The chemical problem at this site is how to cover greasy and charged surface with a single small binder. The target, a pyridoxamine 5'-phosphate oxidase N-terminal domain-containing protein from a Candidatus Uhrbacteria bacterium, presents an exposed strand edge beside a helix and a loop rich in aromatics and proline.

Target sequence: MKKVTKKQVREFLKSHYIMQIATVSRKKIPRVSVLLYAIDNDFNFYCATHSDSLKAKNMAVNKNVSLVVWENNNLSVQVDGKVEPIKDQKERLKIVDRLARAATADKDFWPPVLRISGDEYAVYKIVPSTIFALEIKSHSIRETVSPFTQIK

Starting sequence of the 67-residue minibinder: MKFDFSKANFTVIMAKSPKGRRLLIITQKEGDFYRASVYTDEGSEEKDFKTKEELEAYVDELMEELQ

Predicted starting complex, target first:
């Protein structure tokens, strides 16, 4: 069985732009949603959402998040990490620009018209604490052996 | 379309025509000038303007040209 490599995971994450992310409310209730992301060379994730959204409110009160990026017949990458708000306006613009450009690759996430002022975005860096990867293909799952490879 | 850069120095506009043509515009204020970064299925371009009114007129043209 061929192990998933760190390079393979980095290339996979750089070629994708949609994650499912779990956030936690003040009452410790989990919420899962779909969000665009960008990644840097150190596996930090960057995302943005409307500041009034439930996920923005959750990340303001609980910095712990978990996310997955996956593709059939490719990889499933699971990440646990902590969010940090991004306050610098130039950095916020750079991230929002990158996320918006990534959205152009997917027709299903393109609205008829959307306008958002920069002050209406909550922009976050997600610093990973653990990263696990699994190659998605036909295989048997052993009860005593995890199919995941730890990348971080 | 009117822009207010007093609280933030950029705005994101995403639009799609009935025929499916896509337009992404990021407007920003960079010190002494205003910039529109325009992304379509055909490519991207940037254009700078001395005044906010010139930027607003340009964005209006892009939105009207979206078919």
């Amino acid at each position: 069985m061929k192990k998933v490599t760190k390079k393979q995971v980095r290339e996979f994450l750089k070629s994708h732009y949609i994650m499912q992310i779990a956030t936690v409310s003040r009452k410790k209730i989990p919420r899962v949603s779909v969000l665009l992301y960008a990644i840097d060379n150190d596996f930090n994730f960057y995302c943005a959402t409307h500041s009034d959204s439930l996920k923005a409110k959750n990340m303001a009160v609980n910095k712990n998040v978990s996310l997955v990026v996956w593709e059939n017949n490719n990889l499933s990458v699971q990440v646990d990490g902590k969010v940090e708000p991004i306050k610098d306006q130039k950095e916020r613009l750079k991230i929002v620009d990158r996320l918006a450009r990534a959205a152009t690759a997917d027709k299903d996430f393109w609205p008829p018209v959307l306008r958002i002022s920069g002050d209406e975005y909550a922009v976050y860096k997600i610093v990973p604490s653990t990263i696990f990867a699994l190659e998605i293909k036909s295989h048997s799952i052993r009860e005593t052996v995890s199919p995941f490879t730890q990348i971080k | 379309m009117k822009f207010d850069f007093s609280k933030a120095n950029f705005t994101v506009i995403m639009a799609k025509s009935p025929k499916g043509r896509r337009l992404l515009i990021i407007t920003q204020k960079e010190g002494d000038f205003y910039r529109a970064s325009v992304y379509t299925d055909e490519g991207s371009e940037e254009k700078d303007f001395k005044t906010k009114e010139e930027l607003e007129a340009y964005v209006d043209e892009l939105m009207e040209e979206l078919q």

All structures and outcomes here are computed from modelled interfaces, not measured. The binder's first strand pairs with target Leu114, Ile116 and Gly118, while its next strands face the helix bearing Asp97 and Arg101. Each candidate is compared with the parent, the best design so far.

We begin with p.Val12Phe/p.Ser37Tyr/p.Tyr39Lys. Val12, in the first strand, touches target Tyr121; in the third strand, Ser37 has no steady partner and Tyr39 hydrogen-bonds to target Asp97 and Arg101. For binding, the combination is predicted to be beneficial, and it becomes the parent. The pose shifts. Phe12 keeps the backbone bond to target Ile116 and adds Phe109, Pro111 and Leu114 to its packing. Tyr37 takes over the helix hydrogen bonds, and Lys39 bonds to the target backbone at Ala103, Asp106 and Phe109. Fuller hydrophobic packing and an amine among carbonyls both make sense, but the credit cannot be divided.

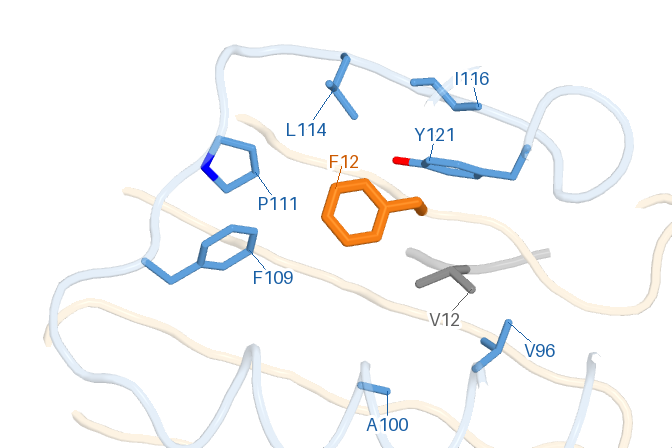
p.Val12Phe near target Phe109, Pro111, Leu114 and Tyr121, with the old side chain gray, the new one orange and target residues blue. Here and below, any dashes link polar atoms that lie close in one sampled model; the text goes by what most predictions agree on, which may be fewer bonds.

Next, p.Gln28Arg changes a second-strand residue lying against target Leu93 and Asp97. Predicted binding rises, and the mutation is kept. Arg28 retains that packing and forms a salt bridge with Asp97, while binder Arg35 loses its own bridge there and Tyr37 its hydrogen bond to target Arg101. Position 28 may simply be the better place from which to supply the charge.

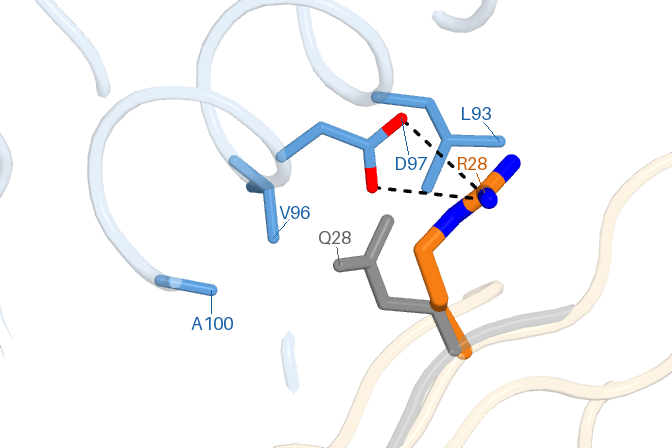
p.Gln28Arg beside target Leu93 and Asp97.

In p.Met14Phe, the residue replaced lies along the target from Trp110 to Leu114 and pairs with the Leu114 backbone. This variant is predicted to lose a great deal of affinity, so the parent stays. No reliable pose emerges, leaving a poor fit of the rigid ring as conjecture.

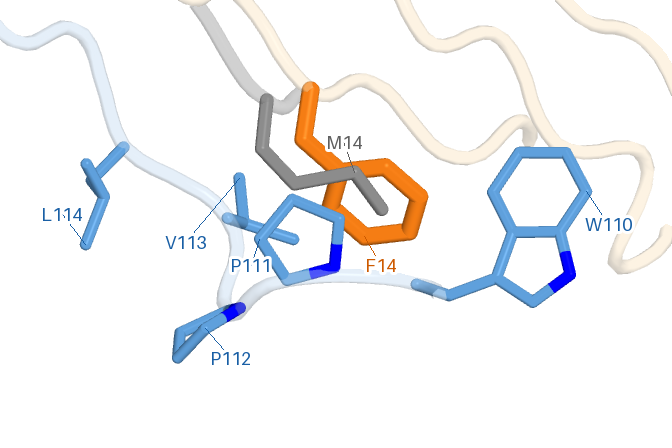
p.Met14Phe at the target stretch from Trp110 to Leu114.

Thr11, in the pairing strand, only grazes target Arg115 and Ile116. Should p.Thr11Glu be made, recognition is expected to improve greatly, and this becomes the parent. Glu11 packs along Arg115 and forms a salt bridge with it, probably because it has both the reach and the charge that threonine lacks.

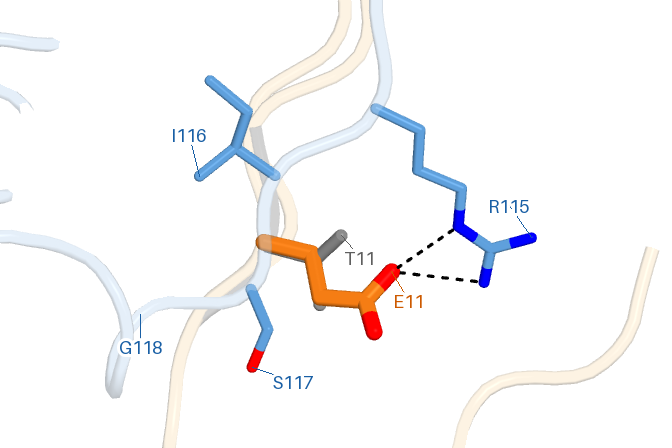
p.Thr11Glu beside target Arg115 and Ile116.

The candidate p.Ala8Asp/p.Arg28Lys/p.Tyr37His alters loop residue Ala8, which rests on target Gly118 and Asp119, and two partners of target Asp97. Computed affinity holds about steady, and the parent is retained. Asp8 sits where alanine did, Lys28 keeps the salt bridge and His37 the hydrogen bond. The essential chemistry seems preserved, though opposing effects could cancel.

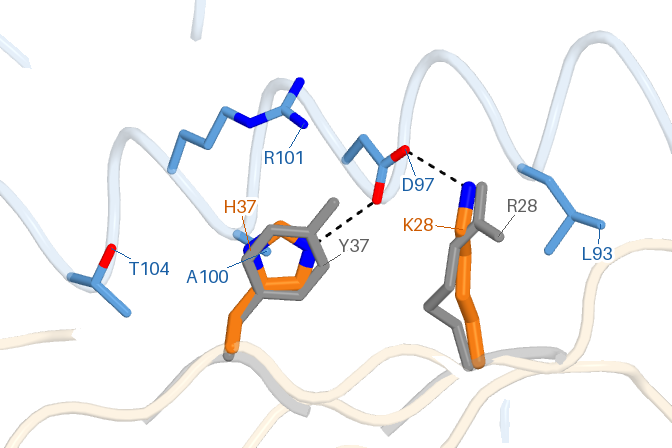
p.Tyr37His and p.Arg28Lys near target Leu93, Asp97 and Arg101.

Now p.Met14Phe is tried on the parent carrying Glu11, where methionine still spans target Trp110 to Leu114. According to the prediction, it makes the binder far worse at holding the target, and it is dropped. Phe14 keeps the backbone bond but loses packing on Pro112 and Leu114, suggesting that a ring cannot follow this surface as a flexible chain does.

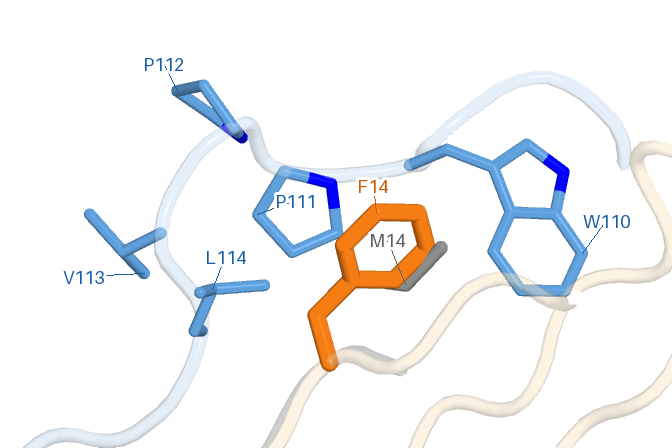
p.Met14Phe among target Trp110, Pro111, Pro112, Val113 and Leu114.

With p.Met14Leu, an aliphatic side chain replaces the same loop-hugging methionine. For binding, this is predicted to be very harmful, and Met14 stays. The backbone bond survives, but packing shrinks to target Trp110 and Pro111. Hydrophobicity alone is apparently insufficient; methionine's unbranched length seems to matter.

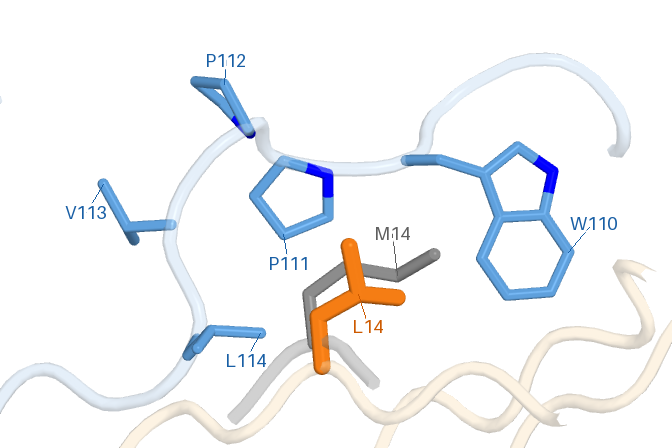
p.Met14Leu against target Trp110 to Leu114.

The second strand receives p.Leu23Tyr/p.Leu24Phe/p.Glu30Ile. Leu23 brushes target Trp110, Leu24 nestles against Ala103, Phe109, Trp110 and Pro111, and Glu30 touches Leu93. Modelled binding drops sharply, and the set is discarded. The complex has no dependable pose. Crowding at position 24 is plausible, but no mutation is isolated.

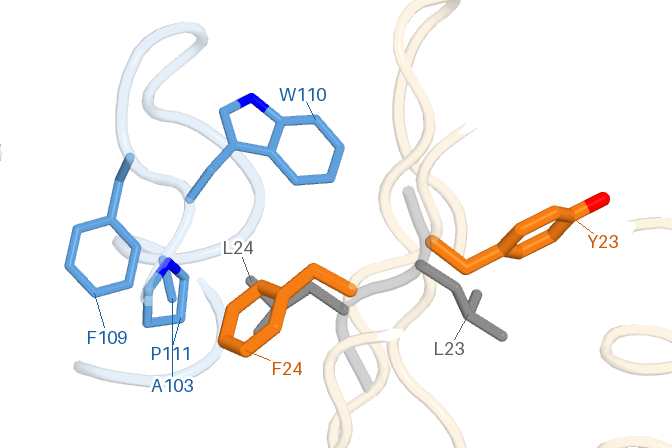
p.Leu24Phe and p.Leu23Tyr near target Ala103, Phe109, Trp110 and Pro111.

In the same strand, p.Arg22Lys replaces an arginine lying on target Trp110. The variant is predicted to lose affinity and is not kept. Lysine touches the same residue, so the contacts do not explain the loss; perhaps a flat guanidinium suits the indole better than an amine does.

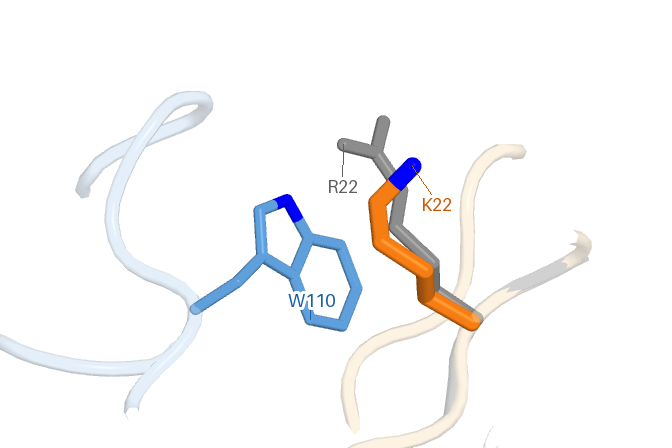
p.Arg22Lys beside target Trp110.

The residues changed in p.Phe3Arg/p.Lys16Leu/p.Thr40Ile make only glancing contact, with target Arg115, Val113 and Trp110 respectively. With these mutations, recognition is expected to deteriorate badly, and the parent stands. No pose is modelled with confidence. Arg3 might repel Arg115, or the binder's own fold might suffer, but the cause is unresolved.

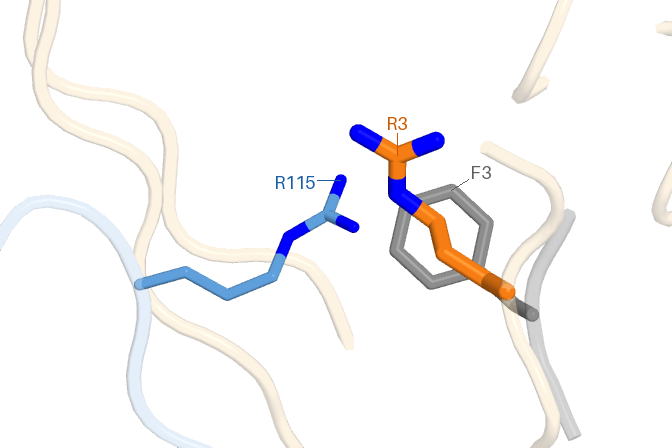
p.Phe3Arg near target Arg115.

In p.Met14Trp/p.Ala15Leu/p.Glu30Ser, the methionine on the target loop changes along with Ala15, which skims target Val113, and Glu30, on target Leu93. Predicted affinity declines steeply, and none is carried forward. Trp14 misses Pro112 and Val113, Leu15 has no steady partner, and Ser30 hardly reaches Leu93. This fits a preference for Met14, although the other mutations may contribute.

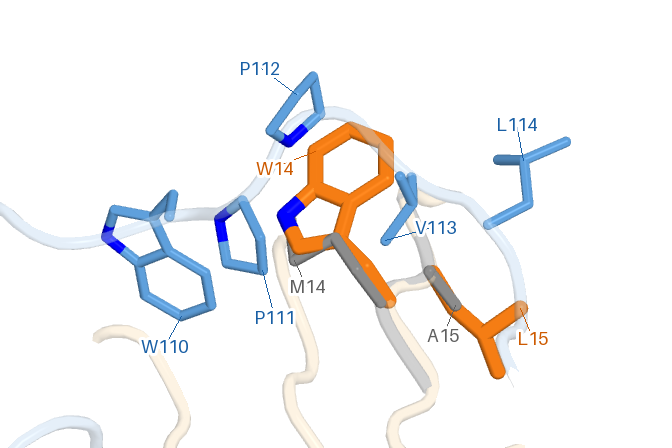
p.Met14Trp and p.Ala15Leu along target Trp110 to Leu114.

The candidate p.Glu11Ile/p.Met14Tyr/p.Arg22Lys changes the binder's partners for target Arg115, the proline-rich loop and Trp110. According to the prediction, it holds the target far less well, and it is set aside. Ile11 cannot form the salt bridge, Tyr14 misses Pro112, and Lys22 stays on Trp110. Binder Met1 and Ile13 also leave Arg115. Several losses probably add up.

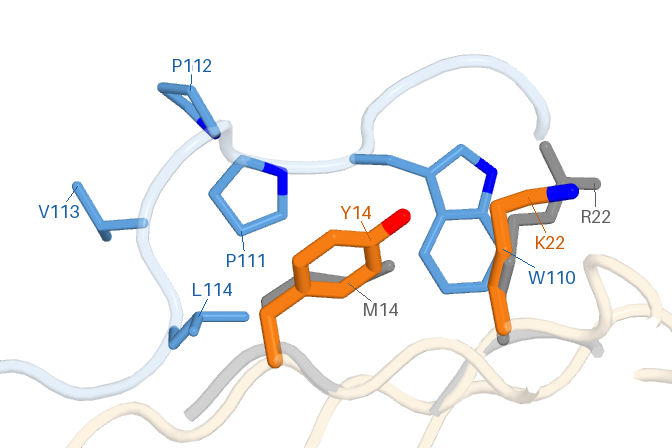
p.Met14Tyr and p.Arg22Lys near target Trp110, Pro112 and Leu114.

Next comes p.Lys2Glu/p.Glu11Pro/p.Arg28Lys. Lys2 makes a backbone hydrogen bond to target Arg115, Glu11 bridges to that arginine, and Arg28 bridges to target Asp97. The combination is predicted to be very harmful to binding and goes no further. Lys28 keeps its bridge, but Glu2 and Pro11 let go of Arg115, and binder Phe10 loses its backbone bond to target Gly118. Proline, with its constrained backbone and missing amide hydrogen, may distort the pairing strand, though it is not tested alone.

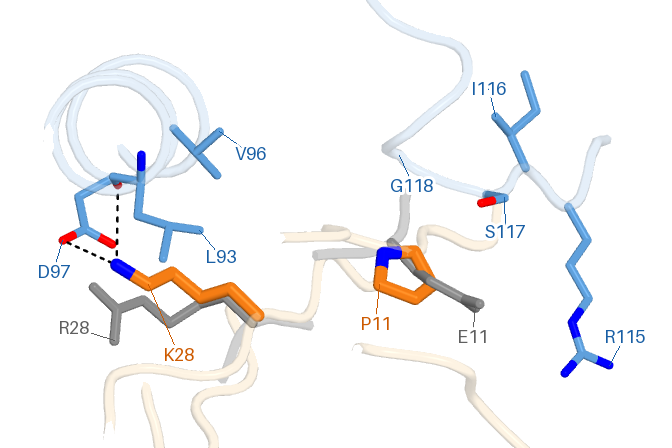
p.Arg28Lys and p.Glu11Pro near target Leu93, Asp97, Arg115 and Gly118.

On its own, p.Ala8Lys lengthens the small residue resting on target Gly118 and Asp119. Computed binding falls heavily, so alanine stays. Lys8 leaves both for Ser117 and makes no salt bridge with Asp119. Since aspartate kept those contacts in an earlier combination, this spot may favor a short side chain over a complementary charge.

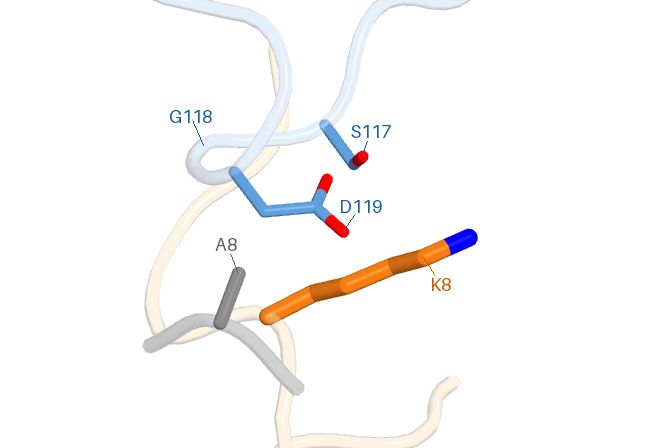
p.Ala8Lys near target Ser117, Gly118 and Asp119.

With p.Phe12Asp/p.Ile13Glu/p.Arg22Glu, acids replace Phe12 in the target's hydrophobic patch, Ile13 on target Arg115 and Arg22 on target Trp110. The variant is predicted to lose much of its affinity and is dropped. It yields no trustworthy pose. Burying a carboxylate at position 12 is likely costly, but the three effects cannot be separated.

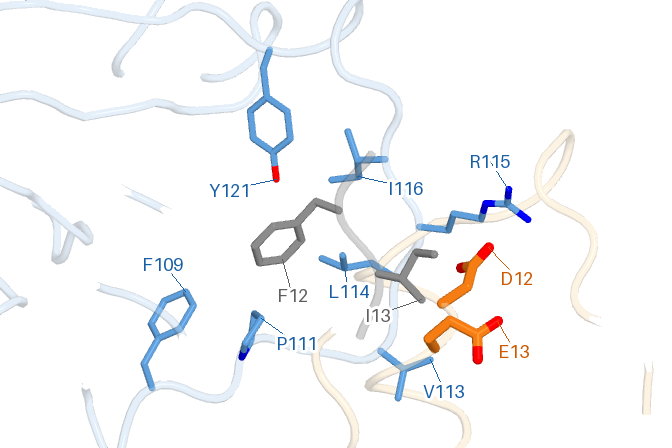
p.Phe12Asp and p.Ile13Glu, laid onto the parent's pose, near target Phe109, Leu114, Arg115 and Tyr121.

Glu46, in the fourth strand, forms a salt bridge with target Arg101. Should p.Glu46Asp be made, recognition is expected to deteriorate greatly, so glutamate is retained. Asp46 still makes the bridge, while binder Glu30 slips off target Leu93. The shorter arm may pull the sheet out of position, but the contacts hardly explain so large an effect.

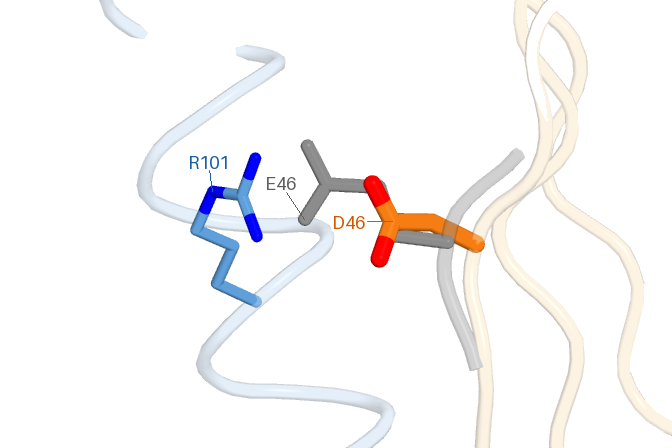
p.Glu46Asp beside target Arg101.

The same shortening, as p.Glu30Asp, applies to the second-strand residue on target Leu93. For this variant, predicted affinity improves, and it becomes the parent. Asp30 still packs on Leu93 and gains no new partner, so the contacts leave the benefit unexplained.

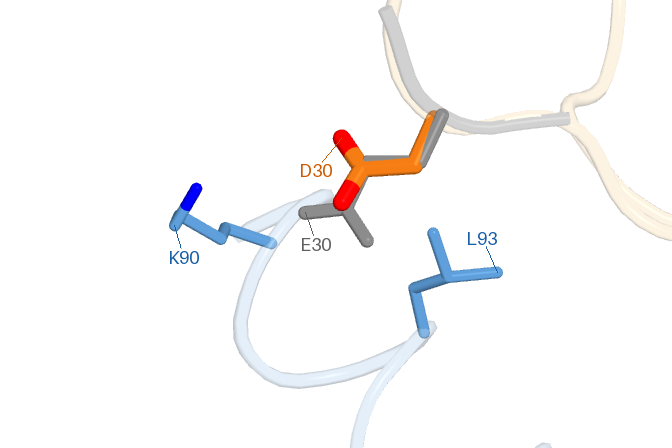
p.Glu30Asp near target Lys90 and Leu93.

In p.Phe10Trp, the ring being enlarged packs on target Val96, Gly118 and Tyr121, with a backbone bond to Gly118. According to the prediction, the binder is no better or worse at holding the target, and Phe10 stays. Trp10 keeps those contacts, while binder Phe12 loses target Phe109 and binder Leu24 loses target Ala103. The larger ring seems to fit without net advantage.

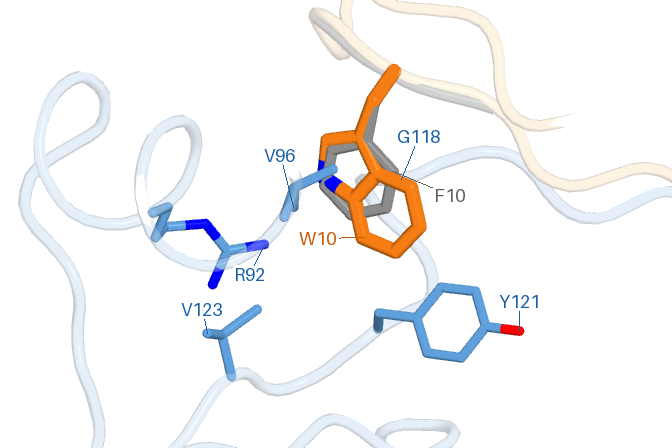
p.Phe10Trp near target Val96, Gly118 and Tyr121.

The best design overall is thus p.Thr11Glu/p.Val12Phe/p.Gln28Arg/p.Glu30Asp/p.Ser37Tyr/p.Tyr39Lys, predicted to bind far better than the start, with a confidently modelled interface.

Final sequence: MKFDFSKANFEFIMAKSPKGRRLLIITRKDGDFYRAYVKTDEGSEEKDFKTKEELEAYVDELMEELQ

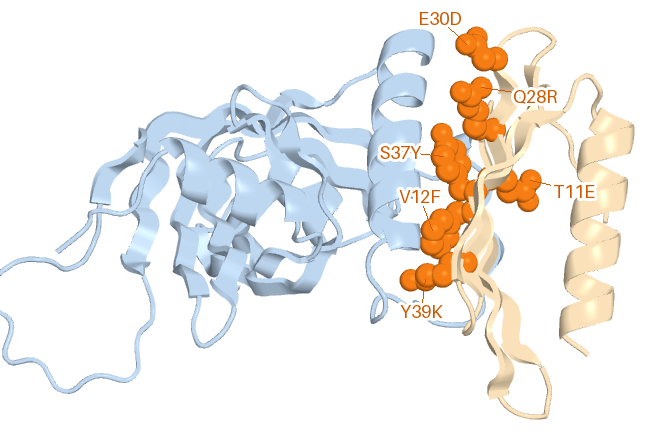
The final complex, with the target pale blue, the binder pale orange and side chains that differ from the start as orange spheres.

For this target, the predictions favor a binder strand paired with Leu114, Ile116 and Gly118. That strand carries aromatics at positions 10 and 12 for the patch around target Tyr121, glutamate at 11 for target Arg115, and a slender methionine at 14 along the proline-rich loop. The same loop is met by binder Leu24, by Lys39 at its backbone, and by arginine in preference to lysine at 22. Along the helix, the favored arrangement is a cation at 28 and a hydrogen-bonding ring at 37 for target Asp97, aspartate at 30 beside target Leu93, and a full-length glutamate at 46 for target Arg101.

The predictions argue against rings or leucine at 14 and a long lysine at 8. Less certainly, because these came only in combinations, they also disfavor proline in the pairing strand, charge in the hydrophobic patch and extra bulk at 24.